Student: The target is a DUF7716 domain-containing protein from Pseudomonas: MLMSKINTKESTTIASVIEAVQSGSVNIDDLCVYAEEDVDDISLELICYLDEYPTVSGDIEVFSDFVVSNNLELVYYGQQFKDVVINVLSQKKSASLEEVLSALNYYLENDDFLEVN

The starting antibody Fv is: VH: EVQLLESGPELVRLGASVKVSCKASGYSFADDDMYWVKQSHGKSLEWIGYIVLEYNFISYNQKFKGKATLTVDKSSSTAFMHLNSLTSEDSAVYYCARSGSTEDNVIRIDYWGQGTSVTVSS VL: DIVMTQAAPSVPVTPGESVSISCRSSKSLRLGGGSSLLYWFLQRPGQSPQLLIYRVSNRYSGVPDRFSGSGSGTAFTLRISKVEAEDVGVYYCMQLYGVPYTFGGGTKLDVK

Modelled complex:
Amino acid sequence: MLMSKINTKESTTIASVIEAVQSGSVNIDDLCVYAEEDVDDISLELICYLDEYPTVSGDIEVFSDFVVSNNLELVYYGQQFKDVVINVLSQKKSASLEEVLSALNYYLENDDFLEVN
Amino acid sequence: EVQLLESGPELVRLGASVKVSCKASGYSFADDDMYWVKQSHGKSLEWIGYIVLEYNFISYNQKFKGKATLTVDKSSSTAFMHLNSLTSEDSAVYYCARSGSTEDNVIRIDYWGQGTSVTVSS
Amino acid sequence: DIVMTQAAPSVPVTPGESVSISCRSSKSLRLGGGSSLLYWFLQRPGQSPQLLIYRVSNRYSGVPDRFSGSGSGTAFTLRISKVEAEDVGVYYCMQLYGVPYTFGGGTKLDVK
């Protein structure tokens, strides 16, 4: 059995995060996905970290000490990540990691759900 | 023939718990999804949640988080829904329904159980 | 939550007539490719719901061709041509676009 155990503040990949969300081994609703680079598109191999949502002070997001001290960039809010995964599962019984990734990138660009075939 | 056979009617006291079962036959249970739906008297249908057996993924309607717990026993091809801390608002008919997608990956929600009546006595 | 609205709670009809049942969503159900995740169910008296139409217009196996579905985005219609006495019951639309999945309030077809 492949193990997709994901701890916050530890390096992982987008592929592992997708698998962990699908298996239920992580509840991503209360977390965000961070990476070392500001990217237009995510890839399955992108190194990333799960950490808490930023807090809001006035109109400004305040990130955790971990995010700030490691110069990480927010890539995905966990609620949105999960919403995309769920939408893919409501379209078809099973989807490949590549199909889920395509839907995640489509959402980032379009604020909308990709139709998967 | 596909069949979803639910457990029989329940008359339960306020504050008690109940566990509804849904036994599947006639299809590949472990490769499909199971939905649970509530129908209160004189009201529409409400989605409670589902379990995706392939991934062990469970999604709940936020309204039912803490109220309902969905589980499966793959060896007996049976899905379960546990309701806790019952109130009169939990009195309803509860349905299980499968996604119906095992042959062609298309979600249909095509077979439903006969419904389990739960009555919470005041 | 996406609110599904069936404006008509009941529609009287005489056998042999045609009828349309409307369903509207508070948010577009349309995916990027153009499909919409909208389903229709019939609940006959004393029975559990049964699938009629999936993904707007696809008739489930065994459903007579007098049932048809149409629409896109936020507005959907179930059409029943030449209504028969056995079509009596409550018709529900359901969206699978976003969690929580939600049903319309139902439209009772009152066959005279």

Where do they meet?

Tutor: Mainly along the target's helix from Lys82 to Gln91, the following loop through Ala95, and a second loop from Asp112 to Glu115, with Gln22 alongside. Numbering is sequential along each chain. Binder residues carry VH or VL; the others are the target's. All structures and binding effects here are computed, not measured. The template is the best design so far.

Student: True or false: VL L96E with VL Y101I raises predicted affinity.

Tutor: False; it falls sharply. In the template, the VL Leu96 backbone hydrogen-bonds to Ser90, and VL Tyr101 packs against that same serine. The mutant has no reliable docked position, so its contacts cannot tell us which edit hurts.

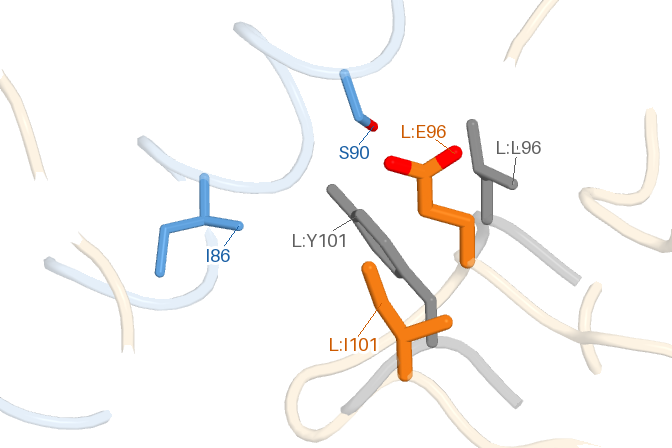
VL L96E and Y101I near Ile86 and Ser90, with old side chains gray, new ones orange and target residues blue. Only one of the repeated predictions is pictured each time, with dashes for its possible hydrogen bonds; the description keeps to bonds found in a majority of the models.

Student: After VL R55G, does modelled binding go down?

Tutor: Yes, it does. VL Arg55 hydrogen-bonds to the Gln91 backbone, while glycine makes no lasting contact. The long, hydrogen-donating side chain seems necessary to reach the target from here.

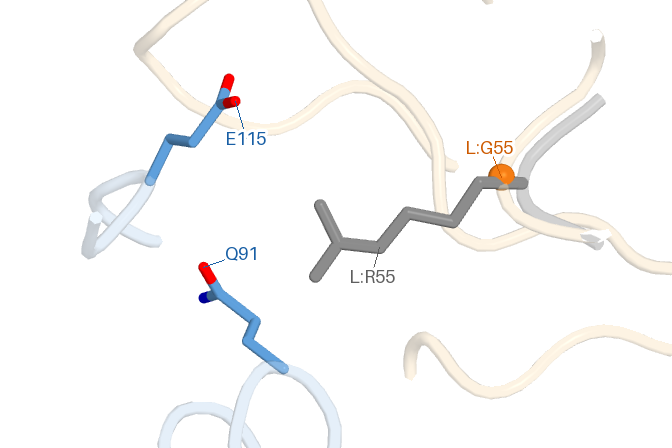
VL R55G with target Gln91 and Glu115.

Student: Is VL Y101F predicted to bind more tightly or more loosely?

Tutor: More tightly, so it becomes the template. Without its hydroxyl, the ring packs against Ile86 instead of Ser90, plausibly a better partner for a nonpolar group. Elsewhere, VH Tyr55 gains packing on Ser94 and a hydrogen bond to the Ala95 backbone, and VH Lys65 forms a salt bridge with Asp29.

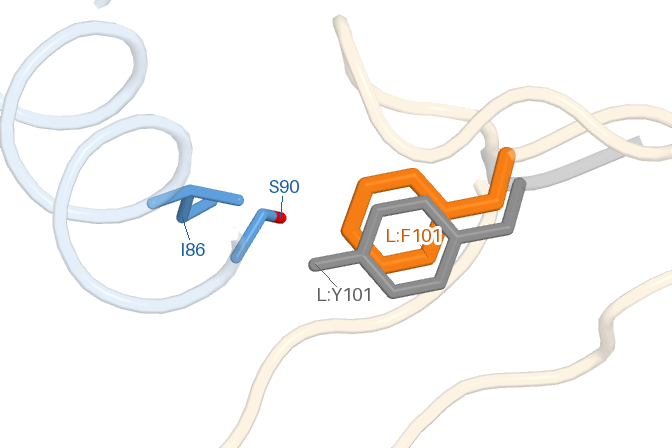
VL Y101F with target Ile86 and Ser90.

Student: True or false: VH S59D with VH N105L improves computed affinity.

Tutor: False; it drops. VH Ser59 only grazes Ile86, whereas aspartate pairs with Lys82. But VH Asn105 packs against Lys92 and Lys93, and its side chain hydrogen-bonds to the backbone of Lys93 and Ser94. Leucine keeps only the Lys93 packing and a bond between the two backbones. Those losses may outweigh the new salt bridge, though neighboring contacts also rearrange.

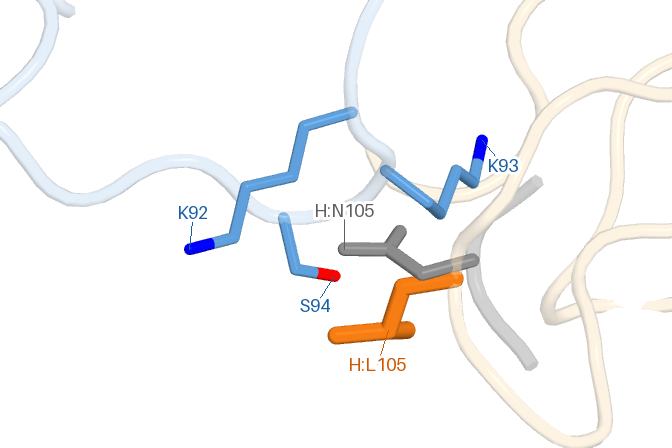
VH N105L with target Lys92, Lys93 and Ser94.

Student: With VL V99W and VL F101L, does predicted binding weaken?

Tutor: Yes, greatly. Tryptophan packs against Ile86 as valine does, but leucine loses the ring's contact there. The salt bridges from VH Glu54 to Lys93 and VH Lys65 to Asp29 also break. Added bulk, the missing ring or both could be responsible.

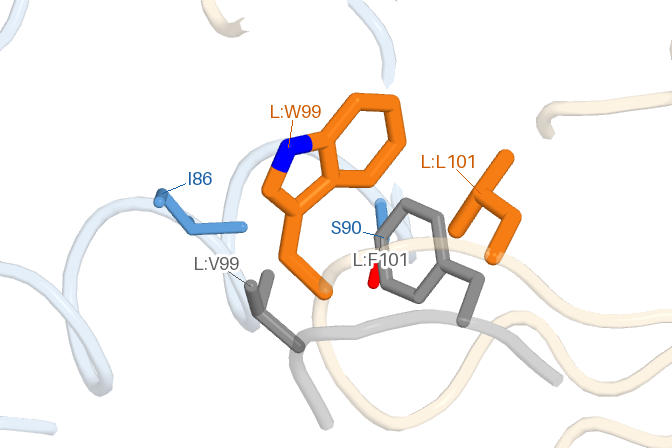
VL V99W and F101L with target Ile86 and Ser90.

Student: Does VH E54L with VL R30K bind more tightly or more loosely in the model?

Tutor: Neither; it binds about as well, and the template stays. VH Leu54 trades the Lys93 salt bridge for packing on Ser94, while the VH Thr102 backbone gains a hydrogen bond to Lys93. VL residue 30 just brushes Asp112 either way. That salt bridge appears replaceable.

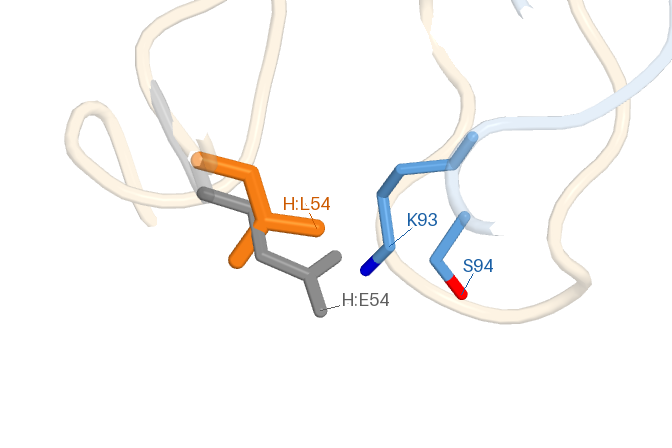
VH E54L with target Lys93 and Ser94.

Student: True or false: VH N105S boosts predicted affinity.

Tutor: False; it stays level, so we keep asparagine. Serine gives up the packing and the Ser94 bond, but retains both the backbone and side-chain hydrogen bonds to the Lys93 backbone. Those may be the contacts that matter most here.

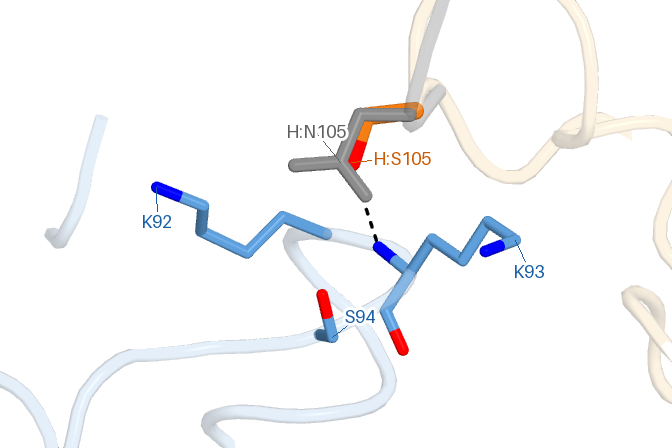
VH N105S with target Lys92, Lys93 and Ser94.

Student: After VH N105F and VL L31M, is binding expected to fall?

Tutor: Yes, steeply. VL Met31 packs against Gln91 and Glu115 just as leucine does. VH Phe105 touches Lys93 but loses all of asparagine's hydrogen bonds, and VH Tyr55 lets go of Leu89, Ser94 and Ala95. I suspect the bulky ring, although the two edits are not separated.

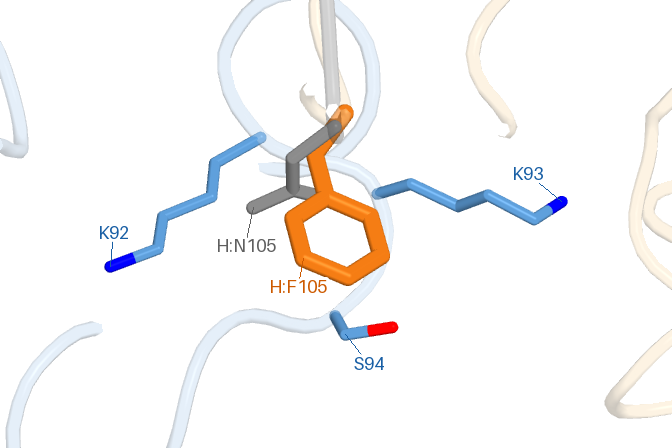
VH N105F with target Lys92, Lys93 and Ser94.

Student: Is predicted binding tighter or looser with VL G98K and VL V99T?

Tutor: Tighter, and both edits enter the template. VL Gly98 has no stable contact, while lysine reaches Asp83 and forms a salt bridge. VL Thr99 preserves valine's packing on Ile86, and the VH Lys65 bridge to Asp29 disappears. The new charge pair is a likely explanation, but the gain belongs to the edits together.

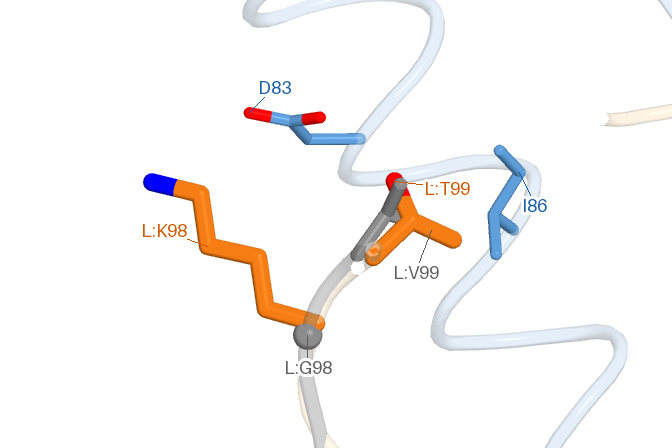
VL G98K and V99T with target Asp83 and Ile86.

Student: True or false: VH N105Q increases modelled affinity.

Tutor: False; it holds steady, and the template is unchanged. Glutamine offers the same amide on a longer arm and keeps all of asparagine's contacts. It adds a hydrogen bond to Ser94 without evident benefit.

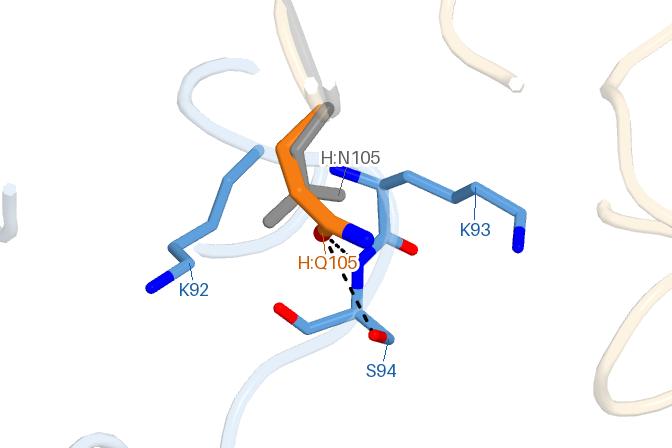
VH N105Q with target Lys92, Lys93 and Ser94.

Student: Does VH I107F lower predicted binding?

Tutor: Yes, by a lot. VH Ile107 packs against Ser90 and Lys92, but phenylalanine keeps only Ser90. VH Glu54 loses Lys93, and VH Tyr55 loses Ser94 and Ala95. The larger ring may displace this whole target loop from its partners.

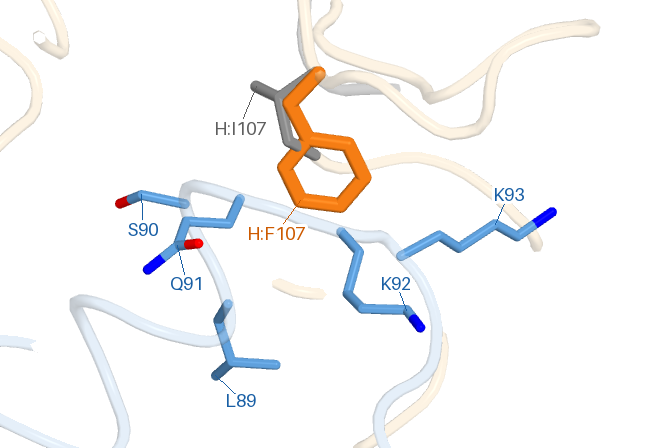
VH I107F with the target stretch from Leu89 to Lys93.

Student: Should we expect VH N105K to bind more tightly or more loosely?

Tutor: More loosely. Lysine keeps the backbone bond and packing with Lys93, but loses the side-chain hydrogen bonds and the Lys92 contact. It also puts positive charge beside two target lysines. A new salt bridge from VH Asp33 to Lys93 apparently fails to compensate. Serine and glutamine, which hold level, are both neutral and bond to the Lys93 backbone through their side chains.

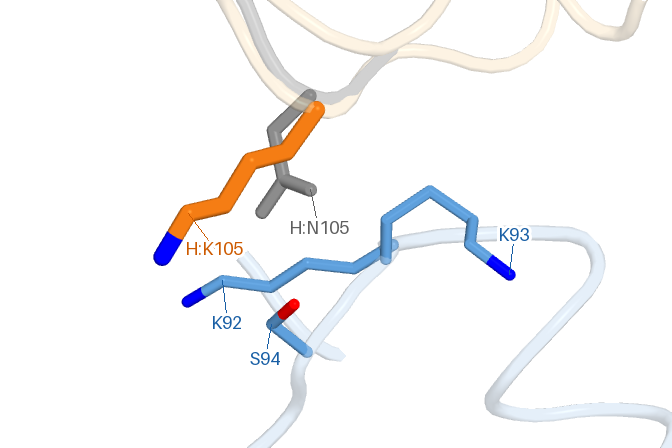
VH N105K with target Lys92, Lys93 and Ser94.

Student: True or false: VH F57Y with VH S101R strengthens predicted binding.

Tutor: False; it weakens considerably. VH Tyr57 keeps phenylalanine's contacts with Gln22 and Ile86 but leaves Lys82 for Ser23 and Gly24. VH Ser101 packs against Lys93, which arginine scarcely reaches, perhaps because like charges repel. The VH Glu54 salt bridge and the VL Thr99 packing also go. Either edit could be the cause.

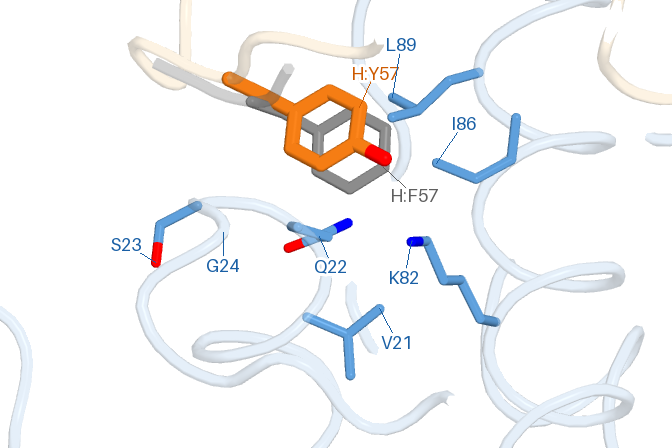
VH F57Y with target residues including Gln22, Ser23, Gly24, Lys82 and Ile86.

Student: After VH Y55E and VL F101N, does computed binding decline?

Tutor: Yes, sharply. VH Tyr55 spans Gln22, Leu89 and Ser94 and bonds to the Ala95 backbone, whereas glutamate only skims Gln22 and Ser23. VL Asn101 loses the ring's hold on Ile86. Two aromatic packing surfaces vanish at once, so their shares of the loss are unknown.

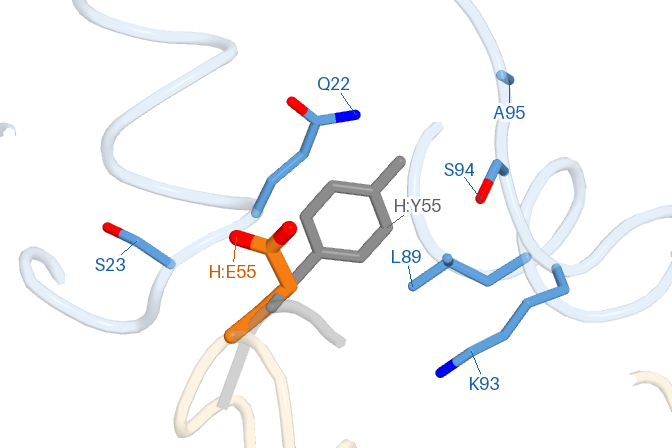
VH Y55E with target residues including Gln22, Ser23, Leu89, Ser94 and Ala95.

Student: Which design is best overall?

Tutor: The one carrying VL G98K, V99T and Y101F, predicted to bind far better than the start: VH: EVQLLESGPELVRLGASVKVSCKASGYSFADDDMYWVKQSHGKSLEWIGYIVLEYNFISYNQKFKGKATLTVDKSSSTAFMHLNSLTSEDSAVYYCARSGSTEDNVIRIDYWGQGTSVTVSS VL: DIVMTQAAPSVPVTPGESVSISCRSSKSLRLGGGSSLLYWFLQRPGQSPQLLIYRVSNRYSGVPDRFSGSGSGTAFTLRISKVEAEDVGVYYCMQLYKTPFTFGGGTKLDVK

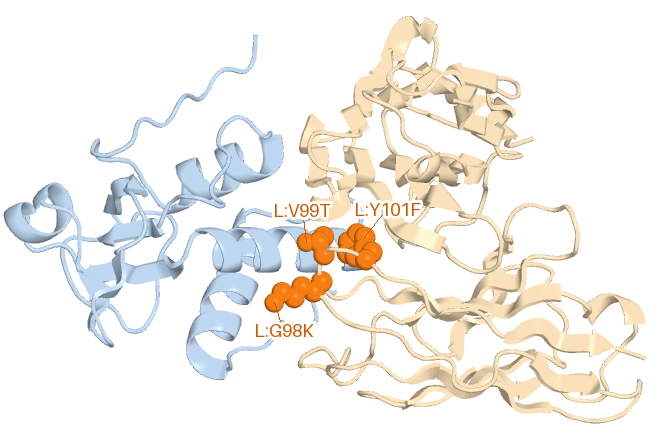
The final complex, with the target pale blue, the binder pale orange and side chains that differ from the start as orange spheres.

Student: What does this target want from a binder?

Tutor: Along the helix, the predictions favor phenylalanine at VL 101 against Ile86, and lysine at VL 98 facing Asp83, together with threonine at VL 99. They support keeping the rings of VH Tyr55 and VH Phe57 near Gln22.

At the Lys92 to Ser94 loop, they favor isoleucine at VH 107 and a neutral hydrogen-bonding side chain at VH 105: asparagine, glutamine or serine. At the other loop, VL residues 32 to 35 hydrogen-bond to Phe113 and Glu115, mostly through their backbone, and VL Arg55 pairs with Glu115 in the final design.

The predictions argue against glycine at VL 55, phenylalanine at VH 107 and lysine at VH 105. Nonpolar residues at VH 105, arginine at VH 101, tryptophan at VL 99 and losing the ring at VL 101 also look risky, though that evidence comes only from paired edits.